The target is a DUF1652 domain-containing protein from Pseudomonas, possibly just one domain of it.

Target sequence: MFLSALELRNIIESSFLPKRCQCTLTPELSMTIKVYSDRETDHLDLIKTGIDAKHLNGCREINELITELREDMQKRADVQPLHPDRKAL

Starting nanobody (VHH), numbered sequentially along the chain: QVQLVESGGGLVQAGGSLRLSCAASGSISSLGAMGWYRQAPGKQRELVATINYFGFTRYADSVKGRFTISRDNAKNTVYLQMNSLKPEDTAVYYCRHMGREGGEPYDYWGQGTQVTVSS

Backbone model:
């Protein structure tokens, strides 16, 4: 199964909804994925560059990429300072 | 013109099950994400579940293990199997279909279907 660039972009970008996601490809099939904050304009929750898109042509490969990106996005969130008003009950 | 039509809502006792369906009318790409949201009286609409074209799912913590989202890409239809229903699940459930068609974004909502769970 082969996916066009538009089909691949549509599937990946829609996998992060409701967050805005921008997926771009170079002619060399190097992919960049940006996931924007849903609360702050221009703030990125994730940027991943240098993704080799030559083999992103099936369900398994694409879903594994999405899983990895969501894990990376969670790791970035985990390094944020603790909220100063957090209290034990 | 694209319309999303929900079905399968109703009244059910706690511990029961319902299966919601949502079919897209009109011509839209099946490559987009589909999902279910709900809104209880006096509350904001919240995400219940989403599914991408290849079956990657996400769920709200409150429904994990009880609800299952699925889709039929050939019919451009999304489903929500709701098991072990609780009174807290009472809400209007909306389906949503988001993606791109010819490079242009789309974002469609259904009219909603009422789910009422009695104790």
């Amino acid at each position: 199964m082969f996916l066009s660039a538009l089909e691949l972009r549509n599937i990946i970008e829609s996998s992060f909804l409701p967050k805005r996601c921008q997926c771009t490809l170079t002619p060399e099939l190097s992919m960049t994925i940006k996931v924007y904050s849903d609360r702050e304009t221009d703030h990125l929750d994730l940027i991943k560059t240098g993704i080799d898109a030559k083999h992103l042509n099936g369900c398994r490969e694409i879903n594994e990429l999405i899983t990895e990106l969501r894990e990376d996005m969670q790791k970035r969130a985990d390094v944020q300072p603790l909220h100063p008003d957090r209290k034990a009950l | 013109q694209v319309q999303l039509v929900e079905s399968g809502g109703g009244l059910v006792q706690a511990g029961g099950s319902l299966r919601l369906s949502c079919a897209a009318s009109g011509s839209i790409s099946s490559l987009g994400a589909m999902g279910w949201y709900r809104q209880a009286p006096g509350k904001q609409r919240e995400l219940v579940a989403t599914i991408n074209y290849f079956g990657f799912t996400r769920y709200a913590d409150s429904v994990k293990g009880r609800f299952t989202i699925s889709r039929d890409n050939a019919k451009n239809t999304v489903y929500l199997q709701m098991n072990s229903l609780k009174p807290e699940d009472t809400a209007v459930y909306y389906c949503r279909h988001m993606g791109r068609e010819g490079g242009e974004p789309y974002d469609y909502w259904g009219q909603g279907t009422q789910v009422t769970v009695s104790s």

All structures and changes in binding below came from computation, not from measurement.

Carrying Y53R, the first design was predicted to bind much more weakly than the starting nanobody. Y53, in the binder's CDR2, had rested against I11 on a target helix. The arginine variant had no reliable modelled pose, so its contacts were unknown, but a flexible, charged side chain was probably a poor substitute for an aromatic ring beside isoleucine. The starting design remained the parent sequence, the best so far and the base for the next mutation.

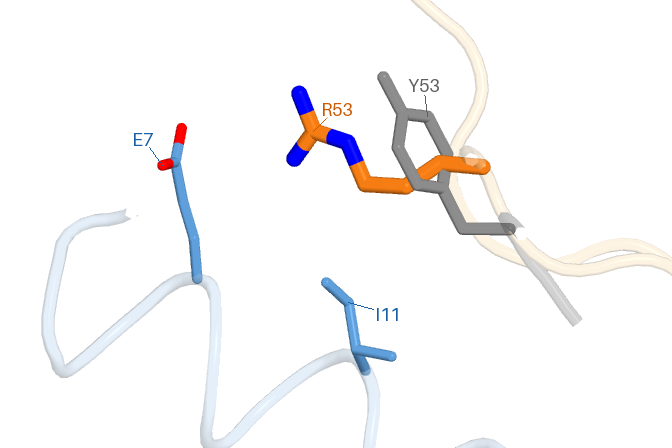
Y53R near target E7 and I11, with the old side chain in gray, the new one in orange and target residues in blue. These views use one predicted model apiece and draw its polar contacts as dashes; only those that persist from model to model count as bonds in the text.

With F56H, also in CDR2, the predicted grip on the target neither tightened nor loosened appreciably. The phenylalanine had lain against target I66, T67 and R70. Histidine kept I66, added N63 and hydrogen-bonded to T67, but lost R70. The new polar contact may have roughly paid for the lost packing, and the mutation was not kept.

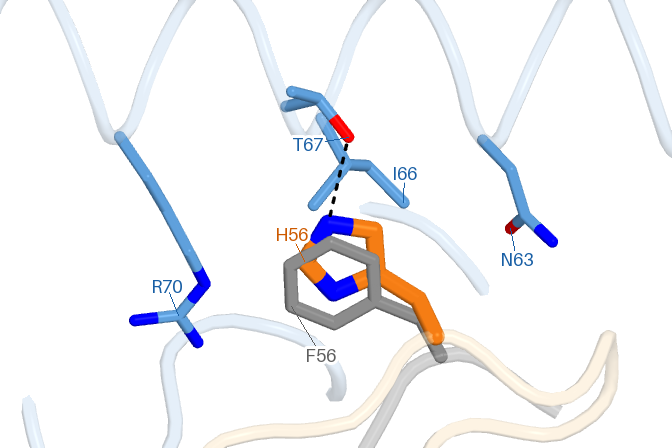
F56H beside target N63, I66, T67 and R70.

Once S29D/A33I/G99A was introduced, the predicted interaction weakened sharply, and no trustworthy pose emerged. In CDR1, S29 had only grazed target N10, while A33 sat against S14. G99 in CDR3 had brushed N10, S14 and L17. Enlarging small residues so near the target could have crowded the interface, though no single mutation could be blamed.

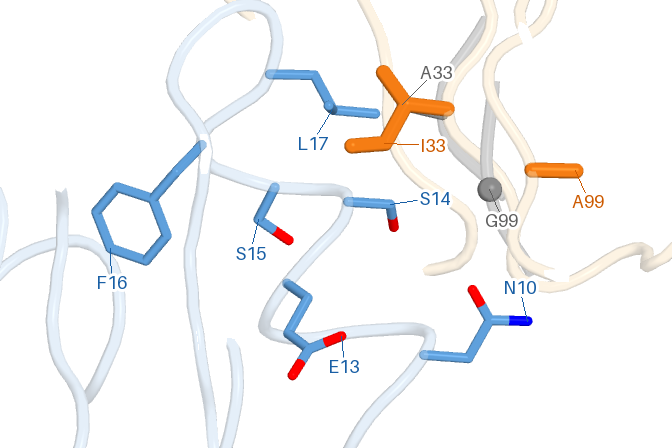
A33I and G99A laid onto the earlier design's pose, with target N10, E13, S14, S15, F16 and L17.

The predicted effect of M98R, in CDR3, was favorable. Methionine had packed against L17 in a target loop. Arginine preserved that contact and added hydrogen bonds to the backbone of target P18 and K19. Its long hydrocarbon stem could apparently stand in for methionine while its tip reached polar groups. The binder's A33 also gained a backbone hydrogen bond to S14, and both A33 and R96 settled against L17. This design became the parent sequence.

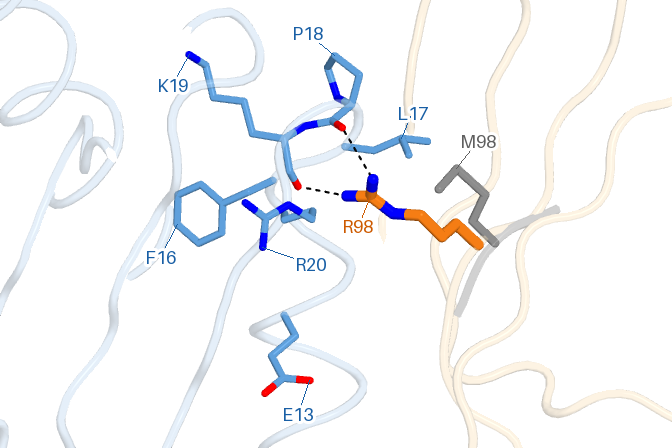
M98R with target E13, F16, L17, P18, K19 and R20.

Following L31K/N52R/F54L, the binder was expected to hold the target far less tightly, and it could not be placed with confidence. In the parent sequence, L31 of CDR1 touched target E7, N10 and I11, and N52 of CDR2 hydrogen-bonded to S15 and N63. Nearby, F54 nestled among target M1, L3, I11, G58, C59 and I62, with a backbone hydrogen bond to N63. Arginine may have been too long for the polar site, or leucine too small for the hydrophobic pocket, but this design could not separate the three mutations.

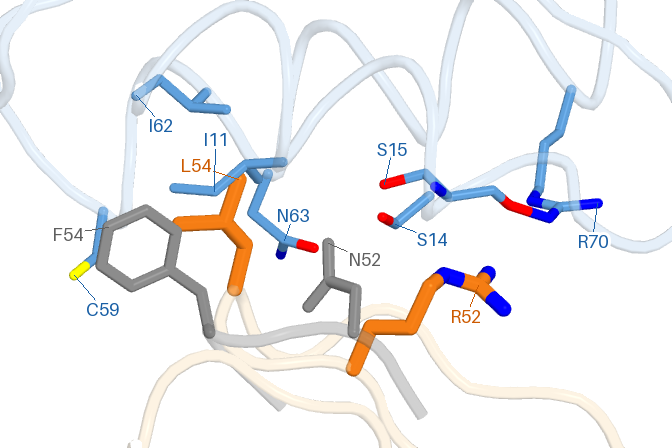
F54L and N52R with target I11, S14, S15, C59, I62, N63 and R70.

Carrying L31K/T57P/R96H, the binder showed improved predicted binding. K31 kept leucine's packing against target E7 and I11, traded N10 for L3, and formed a salt bridge with E7. In CDR2, T57 had made no lasting contact, and proline just skimmed target R70. At the base of CDR3, H96 retained only a trace of arginine's contact with L17.

Elsewhere, binder S30 gained a backbone hydrogen bond to N10, framework L47 met P18, and R98 met S14. Binder A33 and T50 left L17, and N52 stopped packing against S15. The salt bridge was a plausible source of the gain, though this design alone could not establish that. All three mutations joined M98R in the parent sequence.

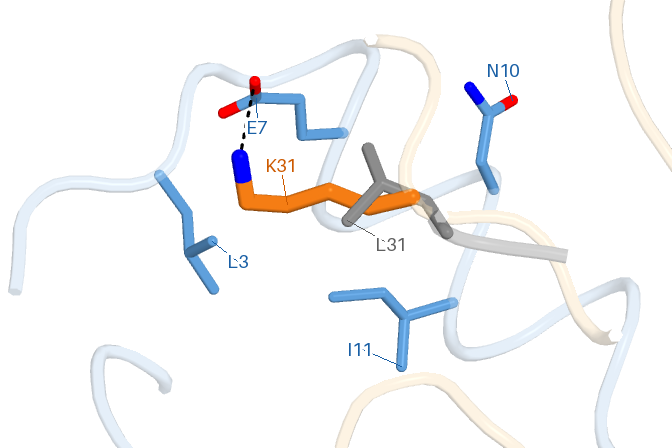
L31K with target L3, E7, N10 and I11.

With S29D alone, the modelled grip loosened greatly. Serine had been in glancing contact with target E7, whereas aspartate only brushed N10. Along CDR1, S30 and A33 lost their backbone hydrogen bonds to the target, and K31 came away from I11. A negative charge near E7 may have displaced the loop, which would also fit the earlier triple mutant containing S29D.

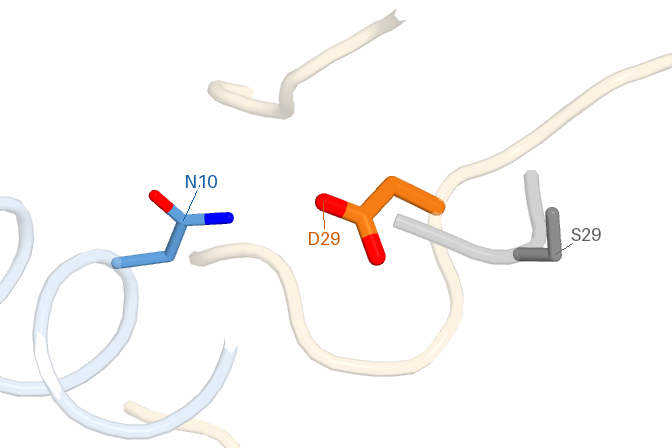
S29D near target N10, with the old binder laid onto the new pose.

Once F54W/F56Q/P57E was introduced, the computed interaction became much weaker. Tryptophan retained most of the target pocket but lost M1. Q56 touched only N63, giving up I66, T67 and R70, and E57 made no persistent contact. Binder A33 also lost S14, and N52 lost its hydrogen bond to S15. A bulkier ring at 54 or the missing ring at 56 might have unseated CDR2, and the mutations were discarded together.

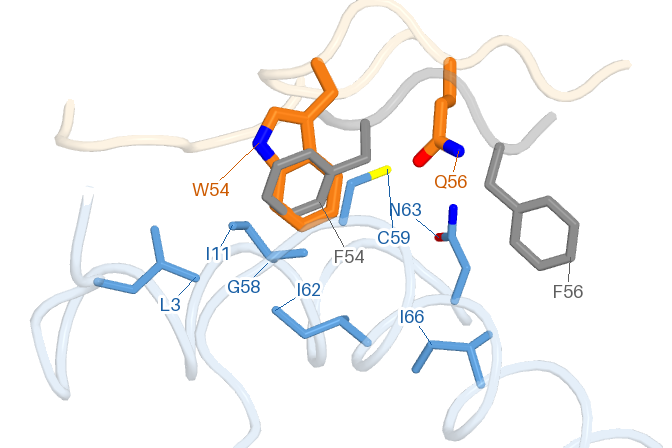
F54W and F56Q with target L3, I11, G58, C59, I62, N63 and I66.

The effect of Y53S on predicted binding was severely detrimental, leaving no dependable pose. Serine was presumably too short to cover target I11 as tyrosine had. With both a long, charged replacement and a small, polar one faring badly, the ring appeared to matter more than its short list of contacts suggested.

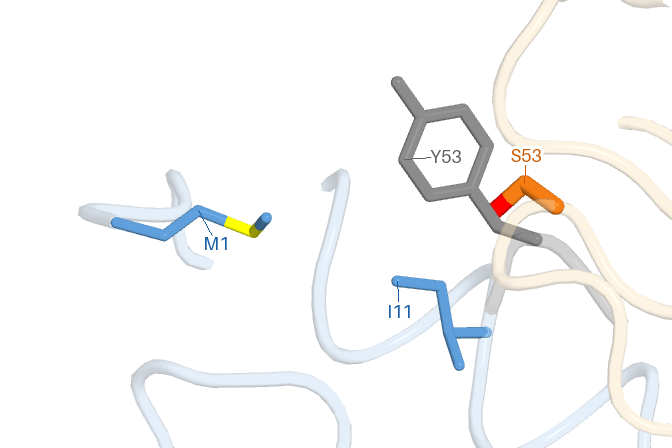
Y53S near target M1 and I11.

Following S30H/G32L/F54Y, the binder was predicted to bind far less tightly, again without a credible pose. In CDR1, S30 had bonded to target N10 through the backbone, and G32 had lightly touched N10 and S14. Leucine may not have fitted where glycine sat, or tyrosine's hydroxyl may have been unwelcome in the largely nonpolar pocket around F54. Neither idea was tested separately.

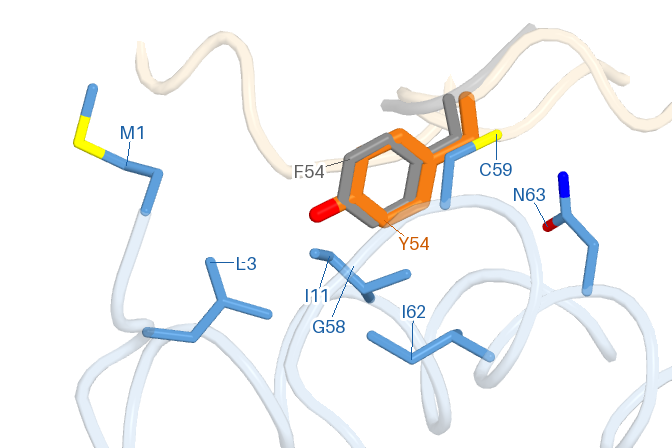
F54Y with target M1, L3, I11, G58, C59, I62 and N63.

Carrying N52V, the binder was heavily impaired in predicted binding. Asparagine's amide had linked target S15 and N63 through hydrogen bonds, which a valine side chain cannot make, and V52 simply leaned on S14. Binder A33 lost S14 and Y53 lost I11. New contacts from binder S29 to N10, F56 to C59 and R100 to R9 did not compensate. The two hydrogen bonds probably helped hold the binder in register.

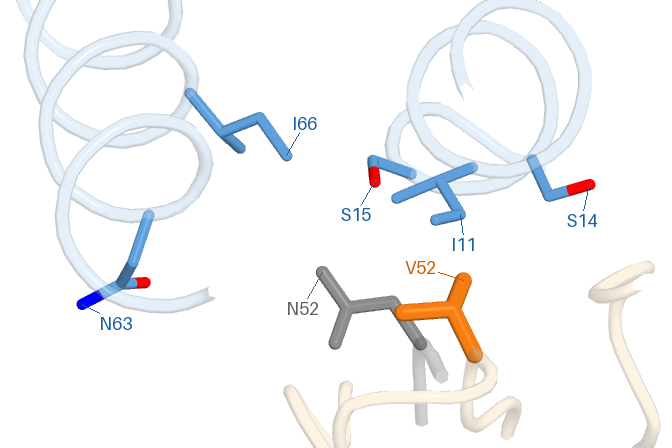
N52V with target I11, S14, S15, N63 and I66.

With K31A, the predicted grip slackened considerably. Alanine still touched target E7 and I11, but the salt bridge and the L3 contact disappeared, and binder A33 again lost S14. Binder S29 and R100 picked up hydrogen bonds to N10, and R100 packed against R9, without rescuing the design. Lysine's reach, charge or both seemed important.

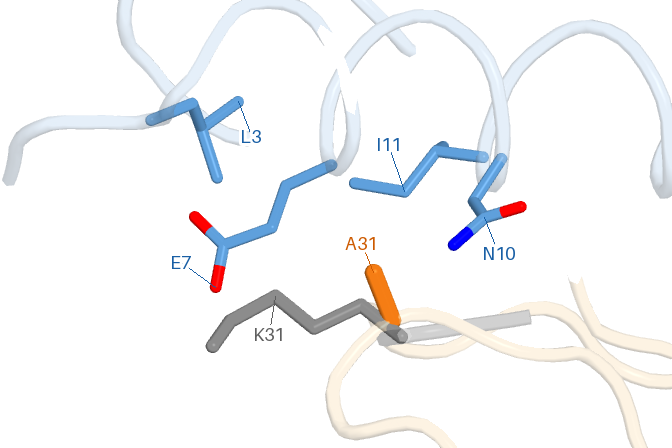
K31A with target L3, E7, N10 and I11.

Once F56H was introduced into the current parent sequence, the predicted interaction strengthened. Phenylalanine had packed against target N63, I66, T67 and R70. Histidine kept the first two contacts and hydrogen-bonded to both T67 and R70, while binder F54 regained its backbone hydrogen bond to N63. In the starting design, the same mutation had bonded only to T67 and made little difference. The intervening mutations, perhaps the adjacent proline, may have positioned the ring to reach both partners. F56H was carried forward.

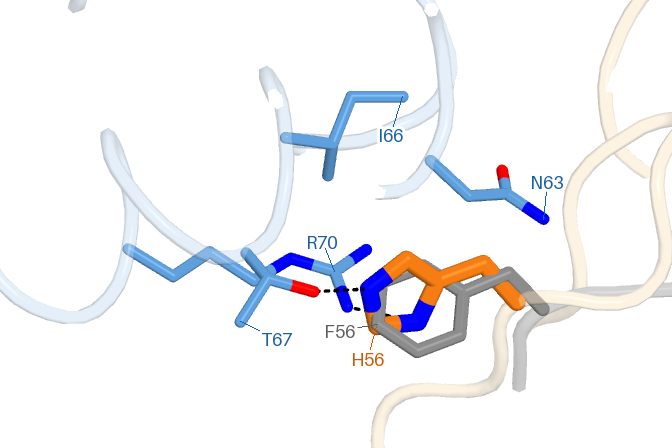
F56H in the updated parent sequence, with target N63, I66, T67 and R70.

The computed effect of the reversion K31L was detrimental. Like alanine, leucine touched target E7 and I11 but lacked the L3 contact and the salt bridge. Its penalty was milder than alanine's, although the parent sequence differed, suggesting that hydrocarbon bulk did part of the job. This reversion isolated a benefit from lysine, which stayed.

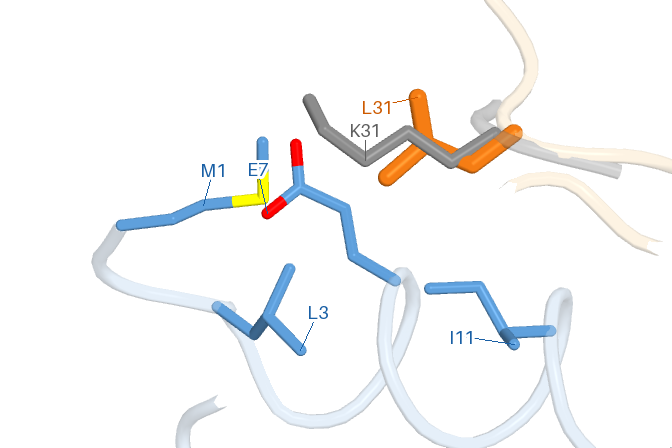
K31L with target M1, L3, E7 and I11.

Following Y53I/F54W/H56D, the binder was expected to bind much less tightly, and its pose was unresolved. The mutations removed Y53's ring from target M1 and I11, enlarged the occupant of the F54 pocket, and replaced the histidine that bonded to T67 and R70. Aspartate might have paired with R70 in principle, but any such benefit did not save the combination.

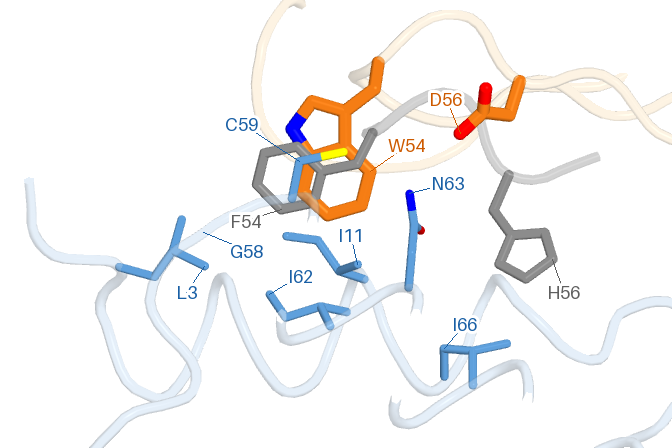
F54W and H56D with target L3, I11, G58, C59, I62, N63 and I66.

Carrying S30Y/N52D/R58K, the binder suffered a large drop in predicted binding. Y30 kept the backbone hydrogen bond to target N10 and added packing against L6, E7 and N10. D52, however, held neither S15 nor N63. In CDR2, R58 had bonded to the target's F16 backbone and packed against R70, whereas lysine bonded only to the L17 backbone. Binder R98 gained a backbone hydrogen bond to N10, but A33 lost S14 and Y53 lost I11. Those losses echoed N52V and made position 52 a suspect, since aspartate lacks asparagine's hydrogen-bond donor, though the mutation was not isolated.

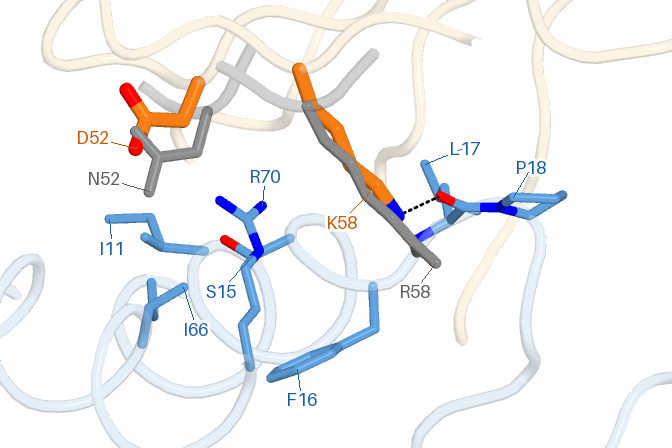
R58K and N52D with target I11, S15, F16, L17, P18, I66 and R70.

The best design overall was L31K/F56H/T57P/R96H/M98R, which had a confidently modelled interface and was predicted to bind far better than the starting nanobody.

Final sequence: QVQLVESGGGLVQAGGSLRLSCAASGSISSKGAMGWYRQAPGKQRELVATINYFGHPRYADSVKGRFTISRDNAKNTVYLQMNSLKPEDTAVYYCHHRGREGGEPYDYWGQGTQVTVSS

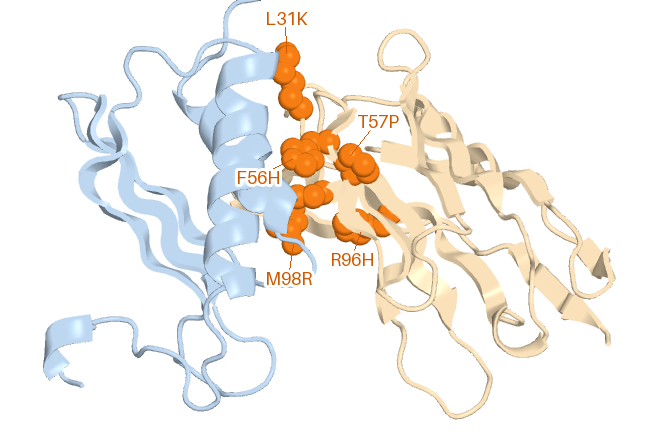
The final complex, with the target in pale blue, the binder in pale orange and side chains that differ from the start as orange spheres.

For this target, the predictions favored a CDR2 core with Y53 covering target M1 and I11, F54 filling the neighboring hydrophobic pocket, and N52 bridging target S15 and N63. Around it, they favored side chains that combine packing with polar contacts: lysine at 31 for target E7, histidine at 56 for T67 and R70 in the improved background, and arginine at 98 along L17. Binder P57 and H96 were retained without evidence of individual benefit.

The predictions argued against aspartate at binder position 29, arginine or serine at 53, valine at 52, and shorter, uncharged residues at 31. Replacing F54 or enlarging G32, A33 or G99 also looked risky, though those mutations were only tried in combination.